Substitutions in a minibinder against a dinitrogenase iron-molybdenum cofactor biosynthesis domain

The binder covers a surface of loops and short helices, where aromatic rings, prolines and leucines lie among basic side chains. This surface belongs to a dinitrogenase iron-molybdenum cofactor biosynthesis domain-containing protein from a Deltaproteobacteria bacterium. All structures and effects on binding described here are computed, not measured.

Target sequence: MGLSPRVSLWHALCSLQGVKVAIPLYRGRVAPRLAFAKEALIATVRGGKVLEKEQIDLSSLSPLEIPRALAEQGVTVLIGGGIEPLLGRMLRAHNIEVIWGIIGEVDDVLSLYLSNGLRVGMGPCPKGRRRWRRPP

Starting binder, 90 residues: GKEEKVEKVKKLVKKLSKKDQKKTAKQLKEIAEGLEEPEEGEDTRDVMDRVAEKDELDGEEDAEIGDVFLLALLFGFNKDNLMDVAEEFQ

Initially, the binder's third helix lies against target Y26, P32 and F36, with acidic side chains reaching target R29 and K38. A loop passes target R33 and W100, and the fourth helix covers target F36, P63, L64 and E84 through L87. Every substitution is in the binder, and each candidate is made from, and compared with, the running best.

1. M48F replaces a third-helix methionine lying against target F36, and G59Y a loop glycine grazing target G81, G82, W100 and G101. The pair boosts predicted affinity and becomes the running best. F48 stays on F36, while Y59 packs against those four target residues, P32 and I103, and hydrogen-bonds to the P32 backbone. Filling the space beside the glycine may help, but neither substitution is tested alone.

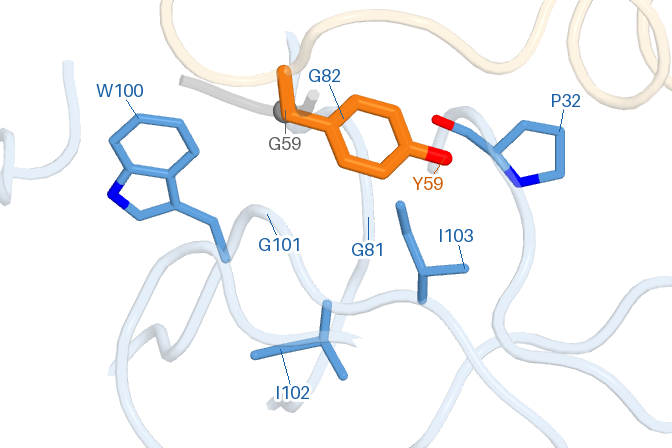
G59Y beside target P32, G81, G82, W100, G101 and I103, with the old residue gray, the new orange and the target's residues blue. Each close-up shows one of several predicted models, with close polar atoms joined by dashes; the text counts only contacts that most of the models share.

2. R45M removes a third-helix arginine that touches target F36, K38 and P63 and hydrogen-bonds to the target's L61 backbone. A63Q alters a loop residue grazing target P85 and P136. Together they greatly weaken predicted binding, and no reliable complex emerges. Methionine cannot donate that hydrogen bond, which may matter, though A63Q could also contribute.

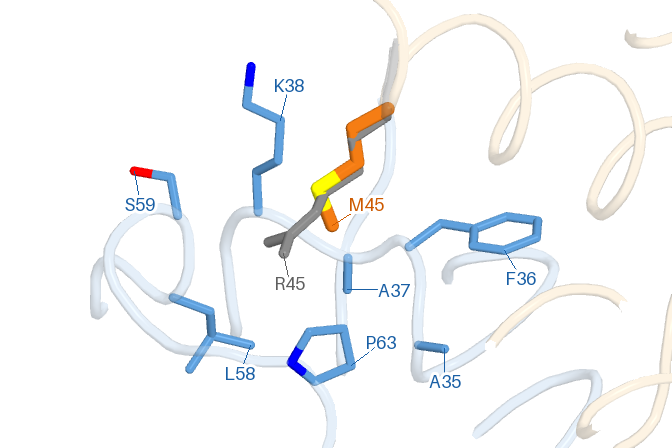
R45M, overlaid on the earlier pose, near target F36, A37, K38 and P63.

3. R45V shortens the same arginine, and Y59I replaces the ring lying on target P32 and its neighboring glycines. The modelled interaction suffers badly, leaving the binder's placement uncertain. Valine offers no side-chain hydrogen bond and is a poor helix former, but its effect cannot be separated from that of isoleucine.

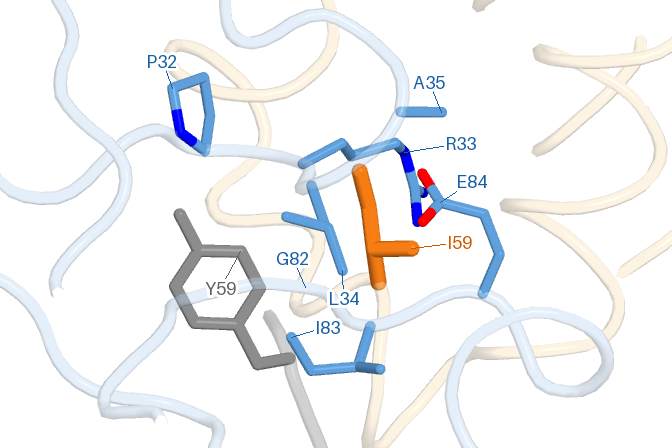
Y59I, overlaid on the earlier pose, near target P32, R33, G82 and E84.

4. R45Y puts a ring in place of the arginine that reaches the target backbone, while E61D shortens a loop residue with no lasting contact. Under these substitutions, predicted affinity goes down sharply, and no dependable pose is found. A rigid tyrosine may be unable to follow arginine's path, although E61D is also a possible cause.

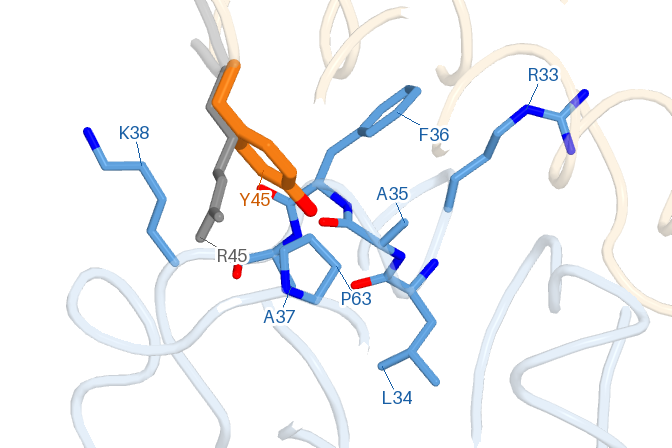
R45Y, overlaid on the earlier pose, near target F36, A37, K38 and P63.

5. D49W enlarges a third-helix residue resting on target Y26 and F36, and Y59L replaces the loop tyrosine on target P32. The pair severely compromises predicted affinity. With no trustworthy structure to inspect, crowding by tryptophan and loss of the tyrosine's contacts both remain possible explanations.

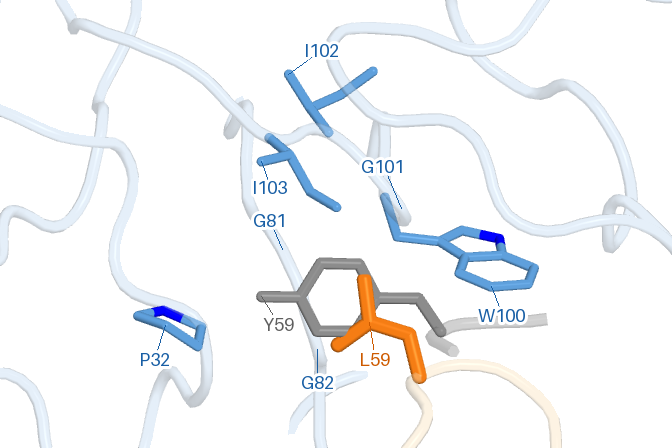
Y59L near target P32, G81, G82, W100 and I103.

6. E60R reverses the charge of a loop residue touching target R133. It leaves predicted binding essentially unchanged, so the running best stands. R60 lies against target W100 and binder A52 gains contact with target R33, but binder Y59 loses its hydrogen bond. These changes may offset one another.

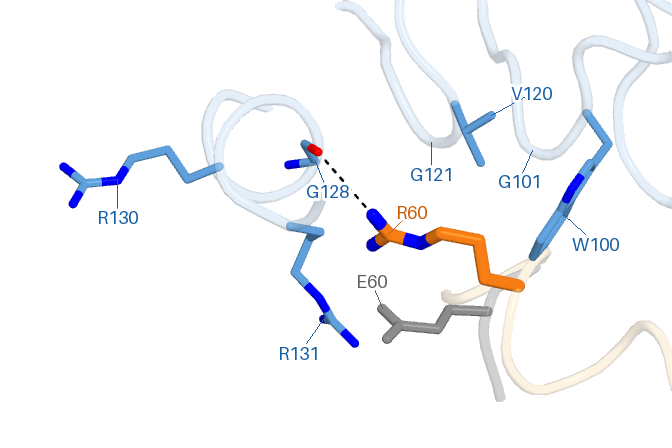
E60R near target W100, G101, R130 and R131.

7. D49L replaces the aspartate against target Y26 and F36, and A63D the alanine grazing target P85 and P136. The modelled interaction benefits, and this candidate becomes the running best. L49 keeps both aromatic contacts and adds target P32, while D63 forms a salt bridge with target R33. Either could explain the gain: leucine avoids burying a charge among rings, and aspartate complements an arginine.

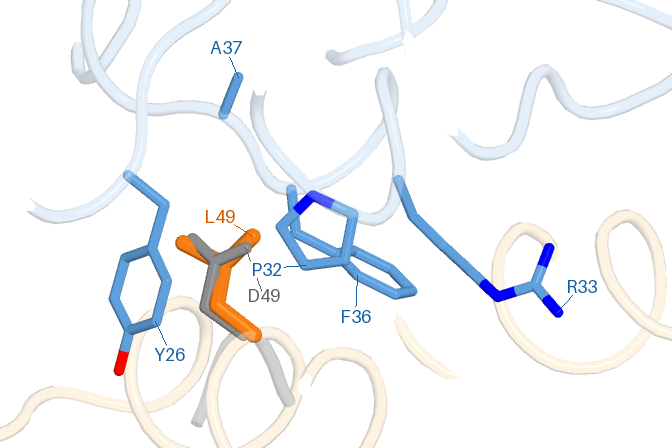
D49L among target Y26, P32, R33, F36 and A37.

8. L57W enlarges a loop residue touching target I103, and G66N adds a side chain in the fourth helix, close to target R33 and E84. Predicted affinity goes down. W57 moves to R33, and N66 hydrogen-bonds to R33 and touches E84. However, binder D63 loses its salt bridge, and binder Y59 and D67 lose their hydrogen bonds to the target backbone. The new side chains seem to displace better interactions.

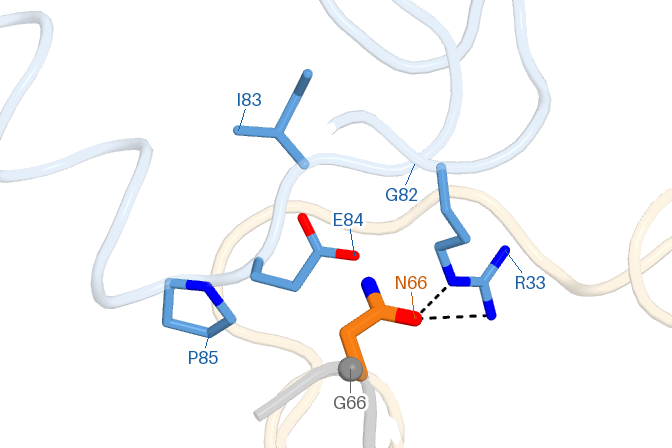
G66N near target R33, G82, E84 and P85.

9. L49W enlarges the leucine that sits against target Y26, P32 and F36. The substitution heavily compromises predicted affinity. Tryptophan additionally reaches target A31, R33 and A37 and hydrogen-bonds to the F36 backbone, yet binder A52 leaves P32 and binder E53 loses its salt bridge with target R29. The large ring probably pushes the helix out of position, so more contact at one residue need not mean a better interface.

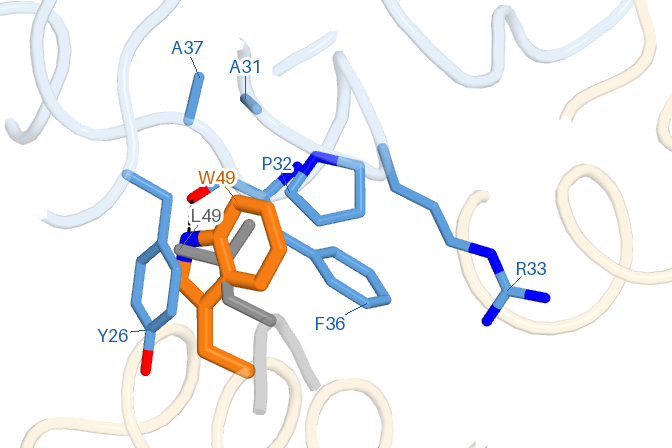
L49W among target Y26, A31, P32, R33, F36 and A37.

10. E53A removes a third-helix glutamate that touches target Y26 and P32 and pairs with target R29. L73Y replaces a fourth-helix leucine on target F36. Together they weaken predicted binding, and the binder adopts a different pose. A53 now grazes target S62 and L64, while Y73 touches target M90 and hydrogen-bonds to target H94. Either the missing charge or the added bulk could disfavor the original arrangement.

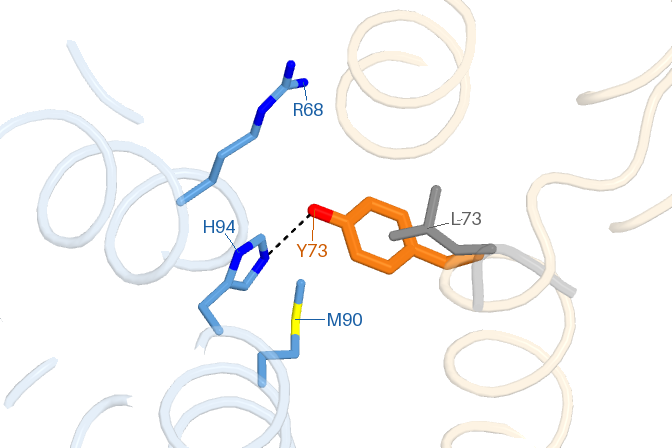
L73Y near target R68, M90 and H94, with the earlier binder overlaid on the new pose.

11. L49F puts a ring into the site bounded by target Y26, P32 and F36. E56K reverses a loop charge that pairs with target R29 and touches target I103. The modelled interaction suffers greatly. F49 adds target A31 and A37, while K56 has no lasting contact. As with L49W, binder A52 leaves P32 and binder E53 parts from R29, suggesting crowding again, perhaps compounded by repulsion between lysine and R29.

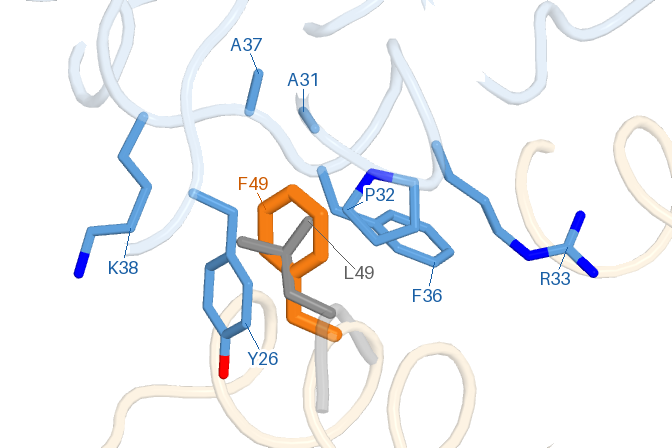
L49F among target Y26, A31, P32, F36 and A37.

12. E39Q neutralizes a loop glutamate that has no persistent target contact. Under E39Q, predicted affinity holds steady, and the running best is retained. Glutamine also stays clear of the target, so this charge appears to contribute little.

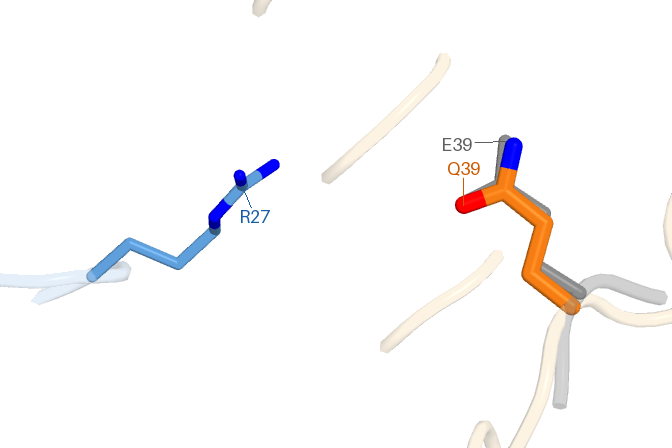
E39Q and target R27.

13. D67I replaces a fourth-helix aspartate that touches target P85 and hydrogen-bonds to the target's L86 backbone. The substitution spares predicted affinity but is not carried forward. Isoleucine keeps the P85 contact without the hydrogen bond, and binder L70 leaves target L86 and L87. Nonpolar packing on the proline may compensate for these losses.

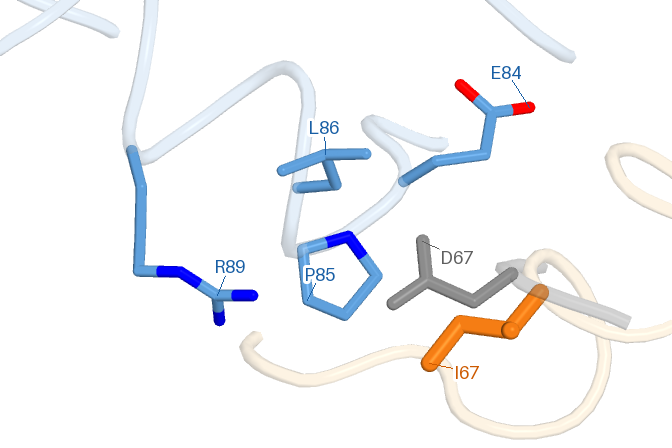
D67I near target E84, P85, L86 and R89.

14. D43H removes a loop aspartate paired with target K38, and F48S shrinks the residue on target F36. The pair leaves predicted binding about the same and is set aside. H43 has no lasting contact, whereas S48 still touches F36. Neither this salt bridge nor a ring at binder position 48 seems essential.

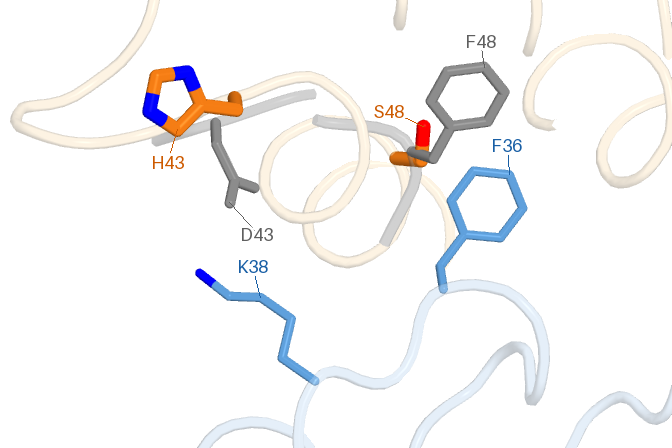
F48S and D43H beside target F36 and K38.

15. F48Y adds a hydroxyl to the ring on target F36, and E61D shortens a glutamate that now rests on target W100. The modelled interaction suffers markedly. Y48 stays on F36, but D61 only brushes target R133 and R134, and binder L57 and Y59 lose target I103 and P32, respectively. The loop may be disturbed. E61D also appears in candidate 4, but is never tested alone.

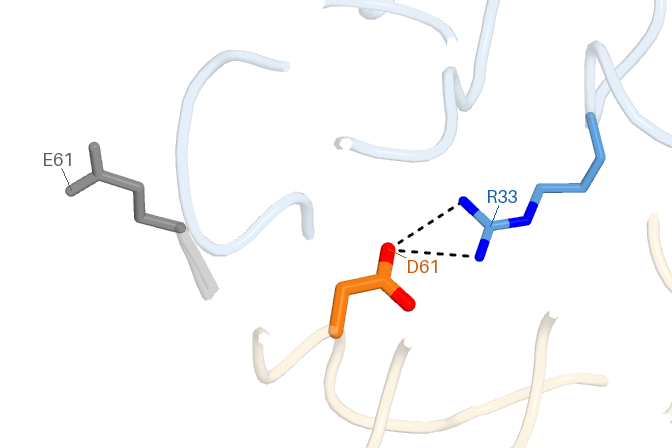
E61D and target R33, with the earlier binder overlaid on the new pose.

16. D46L removes a third-helix aspartate paired with target K38, and L49K replaces the leucine on target Y26, P32 and F36. Predicted affinity goes down steeply, with no reliable complex. The pair plausibly does harm in two ways, removing an acid from a basic surface and placing a positive charge in a nonpolar site.

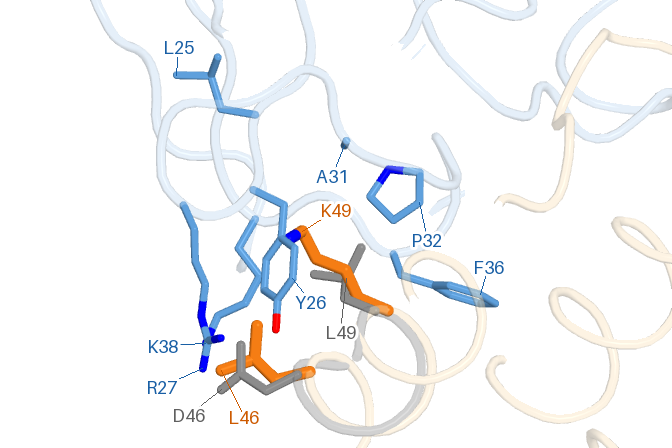
L49K and D46L, overlaid on the earlier pose, near target Y26, P32, F36 and K38.

17. R45Q replaces the arginine that hydrogen-bonds to the target backbone at A37 and L61, and Y59I the tyrosine on target P32, G81, G82, G101 and I103. The pair spares predicted affinity, and the running best stands. Q45 hydrogen-bonds to the target's F36 backbone, while I59 keeps the packing except on I103. A flexible hydrogen-bond donor may therefore suffice at position 45. The result also points toward R45V as the cause in candidate 3, although the background differs.

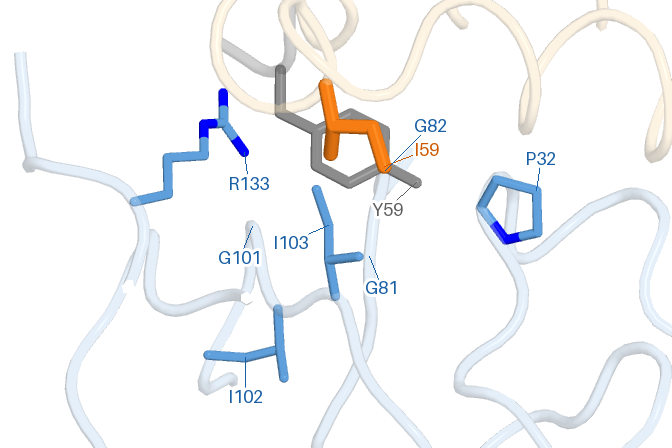
Y59I near target P32, G81, G82, G101 and I103.

18. E60K reverses the charge of the loop glutamate, which now only grazes target W100. It strengthens predicted binding and becomes the running best. Lysine likewise only grazes W100, while binder D43 packs against target K38. The contacts do not explain the gain, and charge alone is doubtful because E60R made little difference in an earlier background.

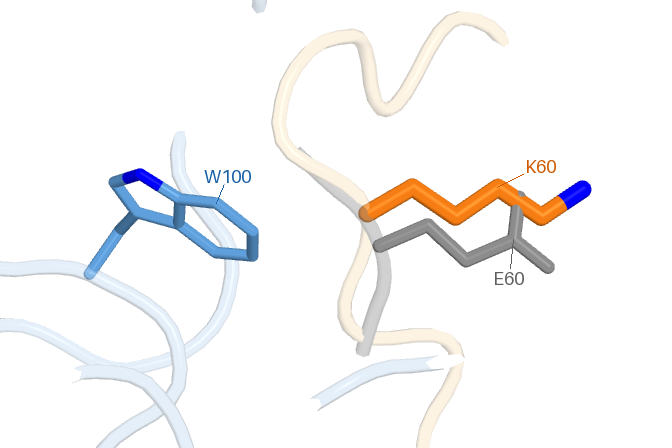
E60K beside target W100.

19. Y59H replaces the tyrosine lying on target G81, G82, G101 and I103. The modelled interaction is largely unaffected, and the substitution is not kept. Histidine makes no lasting contact, and binder E61 leaves target W100. By this stage, the interface apparently depends little on the tyrosine's packing.

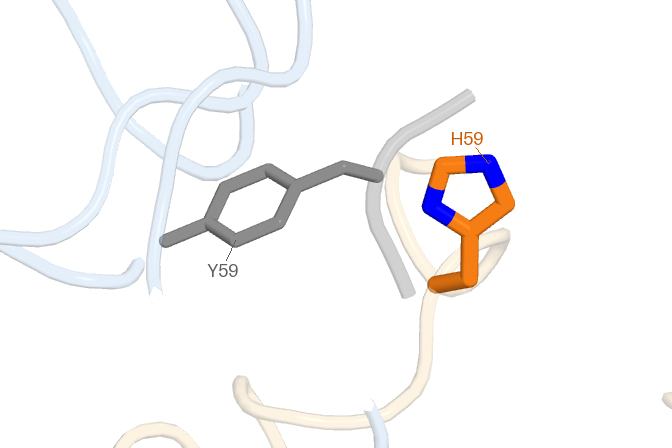
Y59H, with the earlier binder overlaid on the new pose and no target residue close enough to draw.

The best design overall is candidate 18, carrying M48F, D49L, G59Y, E60K and A63D. Its interface is modelled with confidence, and its predicted binding is far better than that of the starting binder.

Final sequence: GKEEKVEKVKKLVKKLSKKDQKKTAKQLKEIAEGLEEPEEGEDTRDVFLRVAEKDELDYKEDDEIGDVFLLALLFGFNKDNLMDVAEEFQ

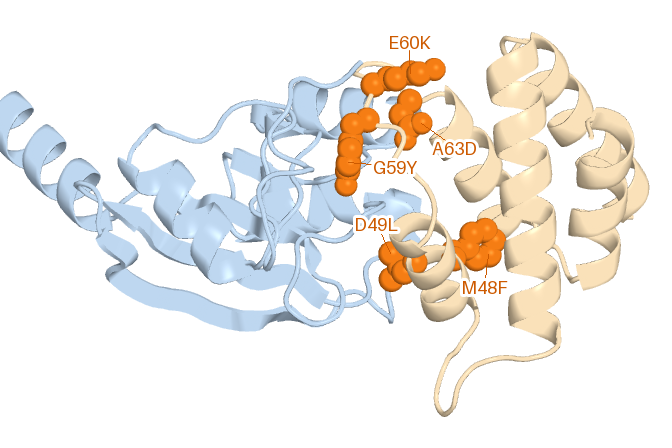
The final complex, with the target pale blue, the binder pale orange and the side chains that differ from the start as orange spheres.

The predictions favor a nonpolar center on target F36, surrounded by acids facing the target's basic residues. Binder position 49 suits a medium-sized aliphatic side chain, leucine, against target Y26, P32 and F36. Position 45 appears to need a long, flexible hydrogen-bond donor, arginine or glutamine, that reaches the target backbone. Binder F69, L70, L73 and L74 extend the nonpolar cover over target F36, P63, L64, L86 and L87, although their individual contributions are untested. Around this center, the favored design pairs binder D46, E53 and D63 with target K38, R29 and R33, respectively. Lysine is preferred at binder position 60 for unclear reasons, while positions 39, 43, 48, 59 and 67 each tolerate some change.

The clearest thing to avoid is tryptophan at binder position 49. On evidence from paired substitutions only, the predictions also discourage phenylalanine or lysine there, methionine, valine or tyrosine at 45, shortening E61, crowding target R33, and removing the acids at binder positions 46, 53 and 56.